Side-Chain Replacements in a Nanobody Against Ribosomal Protein uS8

The starting design is a nanobody that sits across a set of strands and neighboring loops on the small ribosomal subunit protein uS8 from Hyphomicrobiales. Nothing here has been tested at the bench: the structures and the effects on binding are all computed. Residues are numbered sequentially along each chain, not by an antibody scheme.

Target: MTDPLGDMLTRIRNALARRKSFVLAPYSVIRSKVLDVMQEEGYINGYVRVECGKGKYELKIELKYYKASPVIRNLKRISKSGRRIYVAVKDIPQVFNGLGITIISTSKGVMADHQARKCNVGGEVLCSIF

Starting binder: QVQLVESGGGLVQAGGSLRLSCTASGRTSSIYMVAWFRQAPGKEREFLATVDWDSGGTYYMDSVKGRFTISRDKGKNTVYLQMDSLKPEDTAVYYCTALAYASSKSGYWGQGTQVTVSS

The predicted pose of the binder on its target:
Amino acid sequence: MTDPLGDMLTRIRNALARRKSFVLAPYSVIRSKVLDVMQEEGYINGYVRVECGKGKYELKIELKYYKASPVIRNLKRISKSGRRIYVAVKDIPQVFNGLGITIISTSKGVMADHQARKCNVGGEVLCSIF
Amino acid sequence: QVQLVESGGGLVQAGGSLRLSCTASGRTSSIYMVAWFRQAPGKEREFLATVDWDSGGTYYMDSVKGRFTISRDKGKNTVYLQMDSLKPEDTAVYYCTALAYASSKSGYWGQGTQVTVSS
Repeated sequence: MTDPLGDMLTRIRNALARRKSFVLAPYSVIRSKVLDVMQEEGYINGYVRVECGKGKYELKIELKYYKASPVIRNLKRISKSGRRIYVAVKDIPQVFNGLGITIISTSKGVMADHQARKCNVGGEVLCSIF
Repeated sequence: QVQLVESGGGLVQAGGSLRLSCTASGRTSSIYMVAWFRQAPGKEREFLATVDWDSGGTYYMDSVKGRFTISRDKGKNTVYLQMDSLKPEDTAVYYCTALAYASSKSGYWGQGTQVTVSS
């Protein structure tokens, strides 16, 4: 698996297309931190870590819909292992005048673009959500 | 580093059609999404539709779904908005905007093209 975060985002995208209530993804710290931001920003209902074998864990991600449509309309992996995208705070992209977000990995944690601007930090642009 | 130019606007009768174009120049290889917005006089800018540059996947607001079609031609660095069954309430300045992987700025916007739909 060459892009574990990208794998989780693909699982979410596919599950939303099939109108699933939840999706499973392997556990990792970075995956859970991205899900924390998604939940805080209202894109998912939440998630829980579940044991799926001896010493192995999965994330059960509770997907969110509004009027029968997925709340997440577009989910794009920005920074990849073969091509990392870093931005200074002034260069953090704004997704369609704030209708969406980017999720940034910063020295102060993984956060939404508007939070990174408030903290005056740049970082690696992990993904964009609209 | 990316410049967007909209074209194809004009005056059209209700029920008619127009095709808008948005041509990108500059460092266009980093574009990953393009969207159309419009702004009628005295109103807030309204999101209409978007296309994923890589996959071609689209999303439409309910107000235009079924009447408007967004598409892109990667070879020409151009995004289109085909507008059918036009209504007087579609009268507005239409803007395209692009999101790019490049770190130099939040979103790129064109100058807009006027669409006027007469009854």

The interface centers on the target's F96, a loop residue surrounded by the binder's M33, A35, F37, T50, T97 and L99. The target's F130, on a strand, meets the binder's F47, T50 and Y59, while the target's K76 forms salt bridges with D52 and D54 of CDR2. Each candidate below is made from the best design so far, the incumbent, and compared with it.

The first candidate is Y32T+S103R. In CDR1, Y32 rests against the target's K76, I78 and S128, while S103 in CDR3 makes no lasting contact. Predicted affinity falls sharply relative to the incumbent, and no reliable binding mode emerges. The pair removes an aromatic ring and adds a long cation, and this result cannot tell their effects apart.

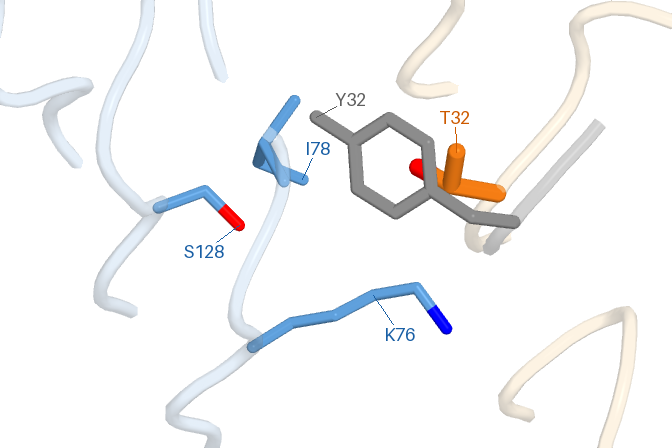
Y32T beside the target's K76, I78 and S128, with the old side chain gray, the new one orange and target residues blue. Each close-up shows one of several predicted models, with close polar atoms joined by dashes; the text counts only contacts that most of the models share.

Y101E+S106V alters CDR3, where Y101 lies against the target's I78 and S106 grazes its I92, P93 and Q94. Taken as a pair, the replacements appear binding-neutral in the model, so the incumbent stays. E101 forms a salt bridge with the target's K76 and V106 leans on its P93, but the binder's D52 and D54 lose their bridges to K76. One acidic partner seems to displace others, with no net benefit.

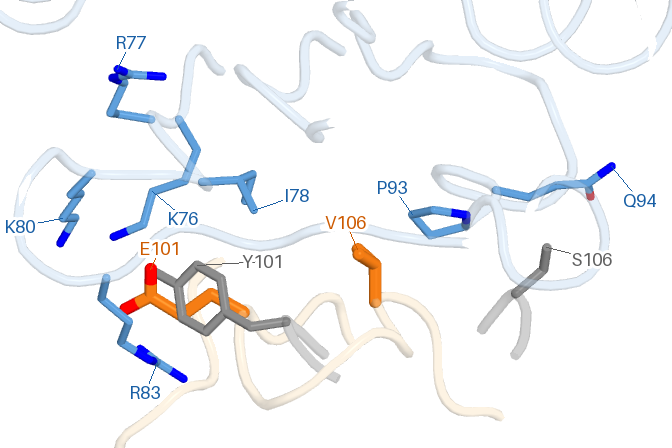
Y101E and S106V with target residues including K76, I78 and P93.

In T50M+S104N, the CDR2 residue T50 starts against the target's F96 and F130, and S104 in CDR3 only brushes its D91. This binder is predicted to perform like the incumbent and is not kept. M50 contacts the target's N74 and F130, N104 remains marginal, and the binder's Y59 loses its packing on F130. The longer methionine probably just redistributes contacts.

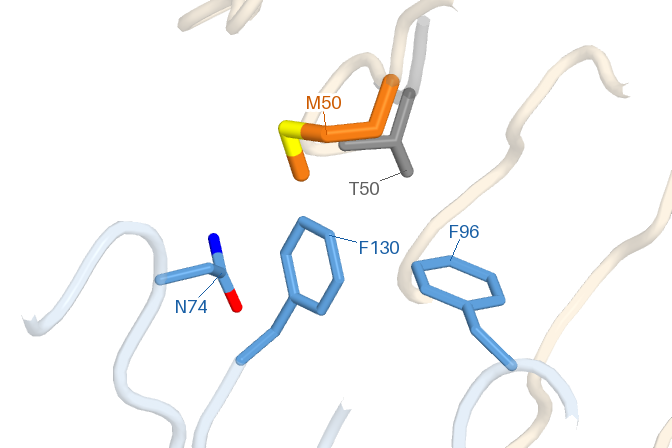
T50M with the target's N74, F96 and F130.

D54Y+L99F places aromatic rings at D54, a partner of the target's K76, and at the binder's L99, which touches the target's V95 and F96 from CDR3. Computed affinity decreases greatly, and the binder has no dependable placement. Loss of the charge pair and crowding beside F96 are both plausible causes.

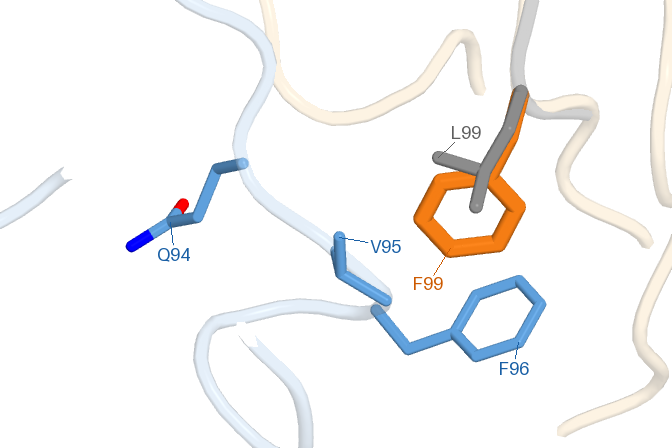
L99F laid onto the incumbent's pose, with the target's Q94, V95 and F96.

Next comes T50V+Y59N+S106D+G107A. T50 touches the target's F96 and F130, and Y59 in CDR2 lies against its R73 and F130, hydrogen bonding to the arginine. S106 and G107 skim the target loop around Q94. Together, the replacements appear to disfavor binding strongly in the model, leaving the pose uncertain. Losing the ring at 59 may contribute, but so may any of the other changes.

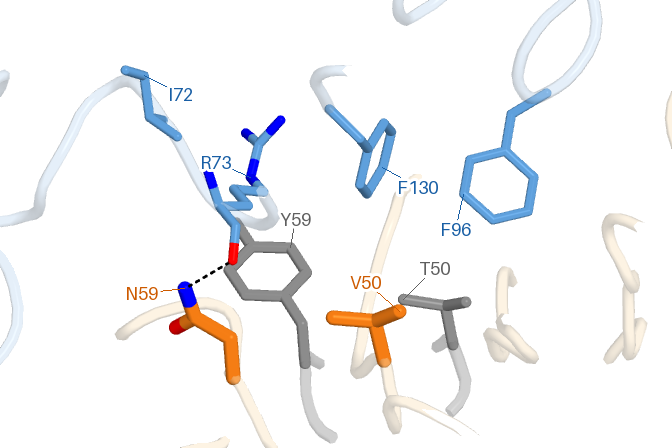
Y59N and T50V with the target's I72, R73, F96 and F130.

Y32T+Y59F removes the ring that meets the target's K76, I78 and S128, along with the hydroxyl that bonds to its R73. The binder is predicted to match the incumbent, which is retained. T32 hardly reaches K76, whereas F59 still covers R73 and F130. Neither the ring at 32 nor the hydroxyl at 59 seems essential, which points to S103R, alone or in combination, as the trouble in the first candidate.

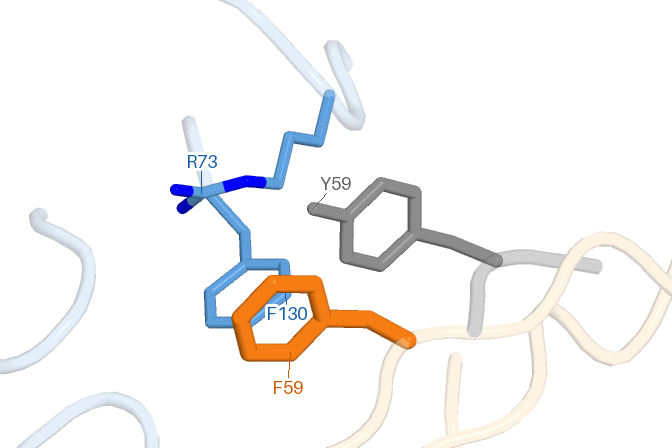
Y59F with the target's R73 and F130.

Y101Q+S106E again replaces the tyrosine on the target's I78 and the serine near its P93. Predicted affinity drops far below the incumbent's, with no convincing pose. Loss of the ring is an incomplete explanation, since Y101E was tolerated. Glutamine may be unable to compensate with a salt bridge as glutamate did, or an acid may be poorly suited to position 106.

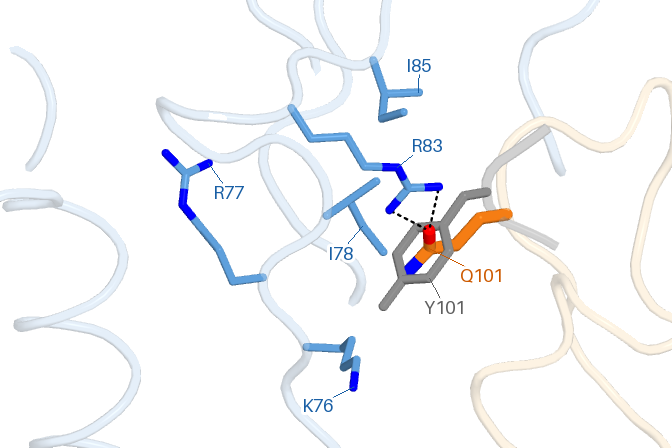
Y101Q with target residues including K76, I78 and R83.

The candidate T50Y+D54S+Y101R+S104G changes the binder's contacts with the target's F96 and F130, K76, I78 and, marginally, D91, in that order. As a group, these replacements appear highly unfavorable to modelled binding, and no trustworthy complex results. Added bulk at 50 and a shift toward positive charge opposite K76 could each be responsible.

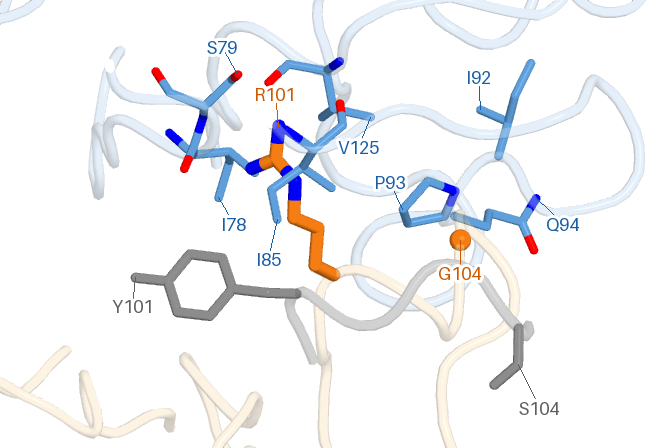
Y101R and S104G laid onto the incumbent's pose, with target residues including I78, I85 and P93.

L99V+S106G shortens two CDR3 side chains, the leucine against the target's V95 and F96 and the serine beside its I92 to Q94. This binder is predicted to outperform the incumbent and takes its place. V99 keeps the contact with F96, and G106 lightly touches the target's Q94 and N97. No substantial new contact explains the gain, though smaller residues may let CDR3 settle more easily against this loop.

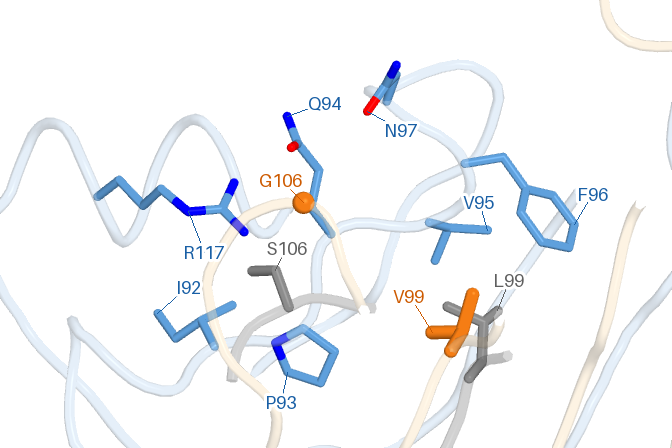
L99V and S106G with target residues including Q94, V95, F96 and N97.

On that background, D54L+Y101R replaces the aspartate paired with the target's K76 and the tyrosine on its I78. Computed affinity decreases steeply, and the pose becomes unreliable. Removing an acid while adding a base probably suits this surface poorly, since it presents both K76 and R83.

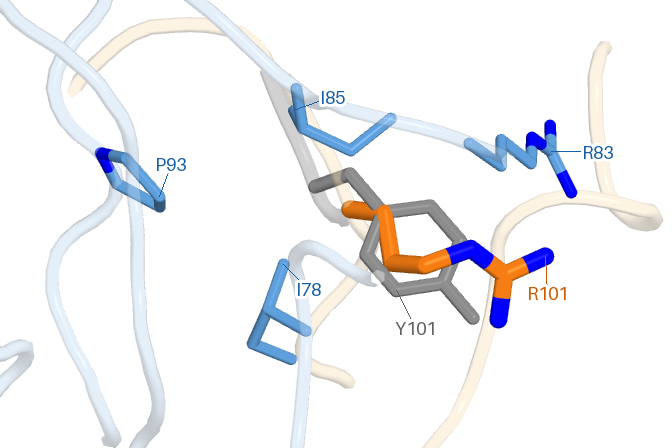
Y101R with the target's I78, R83, I85 and P93.

D54N+Y59F+V99L+G106E neutralizes the same aspartate, trims the tyrosine at the target's R73, restores leucine beside its F96 and replaces the glycine near its Q94. In combination, these appear to disfavor predicted binding severely, with no settled binding mode. F59 and L99 have each been accommodated before, so suspicion falls mainly on N54 and E106.

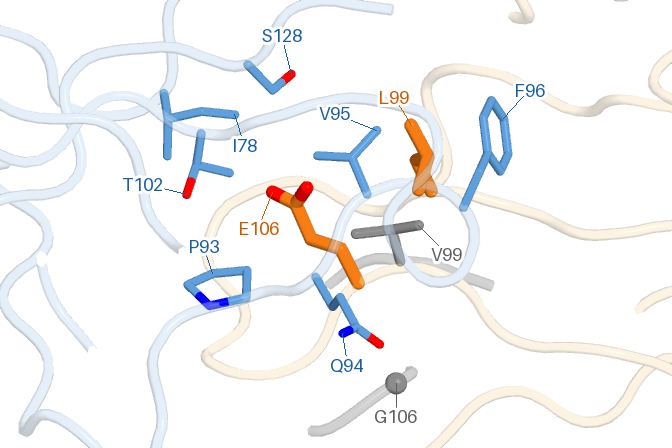
V99L and G106E with target residues including P93, Q94, V95 and F96.

In M33L+G107D, the CDR1 methionine lies against the target's N74 and F96, and the CDR3 glycine scarcely meets its Q94. The binder is predicted to surpass the incumbent, and both replacements are carried forward. L33 keeps the methionine's partners, while D107 packs against the target's Q94 and F96 and hydrogen bonds to the backbone of F96 and N97. The binder's V99 now reaches V95 and its W109 reaches F96, although its Y59 loses the hydrogen bond to R73. A carboxylate is a good acceptor for exposed backbone amides, so D107 may anchor the loop, but its share cannot be separated from that of L33.

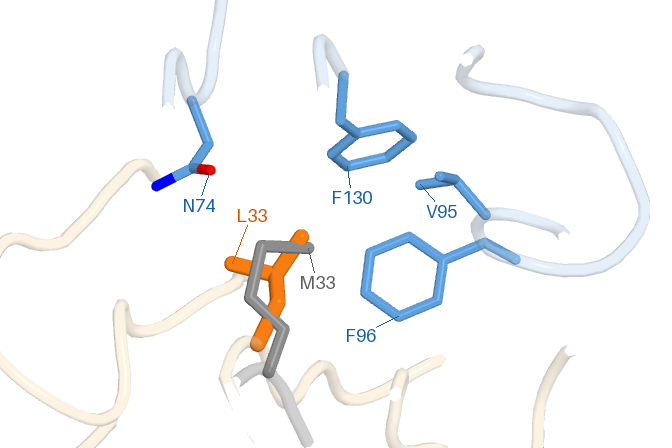
M33L with the target's N74, V95, F96 and F130.

Y32K+L33F changes adjacent CDR1 residues. Y32 covers the target's K76 and I78 and now hydrogen bonds to its S128, while L33 contacts its N74 and F96. Predicted affinity is much reduced, and no credible pose remains. Since threonine was tolerated at 32, the likelier problems are a lysine facing K76 or a rigid ring crowding F96.

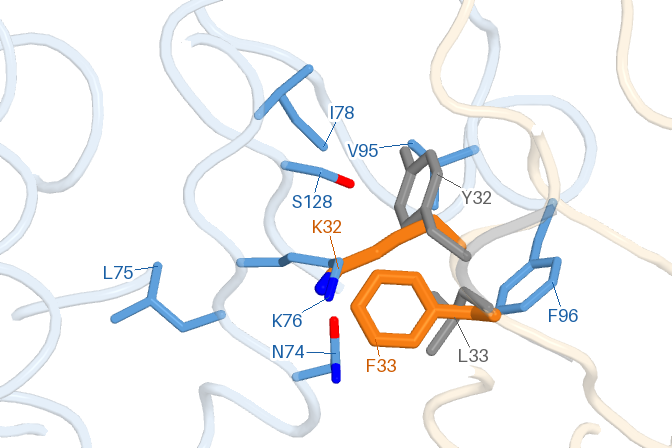
L33F and Y32K laid onto the incumbent's pose, with target residues including N74, K76 and F96.

D54S+A102T alters the aspartate bridging to the target's K76 and a CDR3 alanine that grazes its V87, D91 and P93. The pair appears to disfavor binding in the model, though less drastically, and is dropped. S54 hydrogen bonds to K76, and T102 retains only a faint contact with V87. A neutral hydroxyl is probably an inadequate substitute for the charge, although T102 may share the cost.

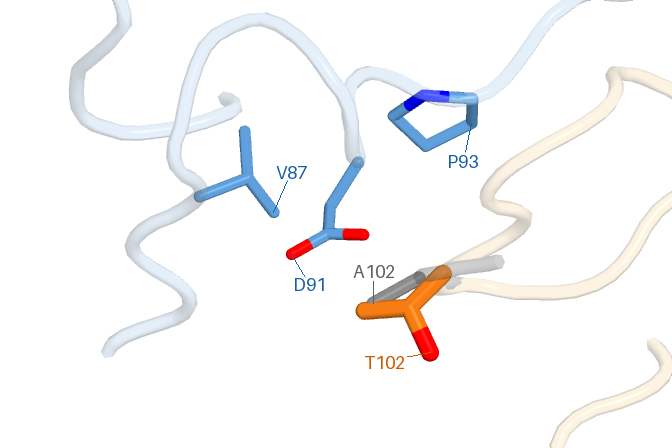
A102T with the target's V87, D91 and P93.

S30G+T50N+S55D+A100S spans all three CDRs. S30 and S55 have no persistent target contact, T50 rests on the target's F130, and A100 brushes its P93. This binder is predicted to outperform the incumbent and replaces it. G30 and D55 stay clear of the target, N50 only skims its R73, N74 and F130, and S100 remains marginal. The contacts do not explain the improvement; extra negative charge near a basic surface is one possibility.

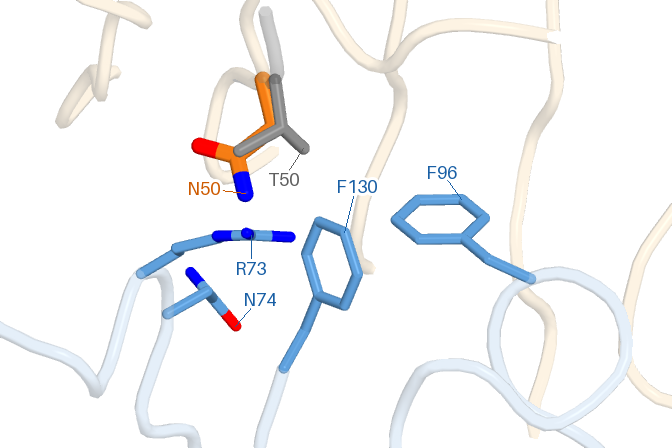
T50N with the target's R73, N74, F96 and F130.

That candidate is the best overall. It carries S30G+M33L+T50N+S55D+L99V+A100S+S106G+G107D, has a confidently modelled interface, and is predicted to bind far better than the starting design.

Final binder: QVQLVESGGGLVQAGGSLRLSCTASGRTSGIYLVAWFRQAPGKEREFLANVDWDDGGTYYMDSVKGRFTISRDKGKNTVYLQMDSLKPEDTAVYYCTAVSYASSKGDYWGQGTQVTVSS

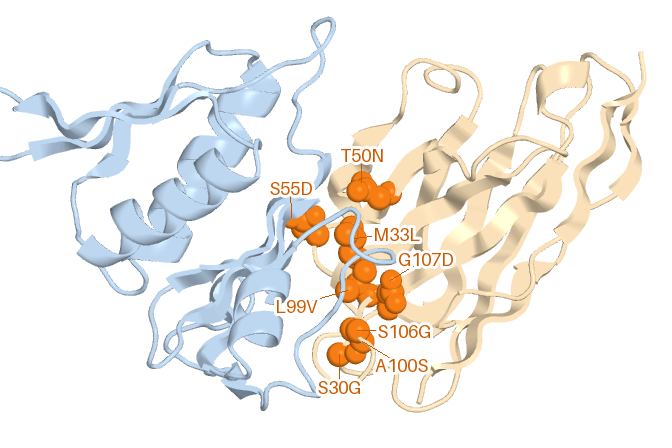
The final complex, with the target pale blue, the binder pale orange and side chains that differ from the start as orange spheres.

The predictions favor a binder that encloses the target's F96, here with L33, A35, F37, T97, V99 and W109. Modest aliphatic residues suit binder positions 33 and 99, whereas candidates with phenylalanine at either fare badly. Along the same target loop, the favored arrangement is a glycine at binder position 106 and an aspartate at 107 that bonds to the target's backbone. The target's K76 calls for acidic partners, supplied by D52 and D54, and every candidate that replaces D54 is predicted to bind less well.

Around these anchors, the binder's F47 and Y59 cover the target's R73, with F47 also on F130, and its Y32 and Y101 cover I78, though these last two rings can be exchanged in some settings. The predictions argue against added positive charge at binder positions 32, 101 and 103, against acids at 106, and against aromatic bulk beside the target's F96. Because every replacement was tested in company, these preferences are inferences from combinations.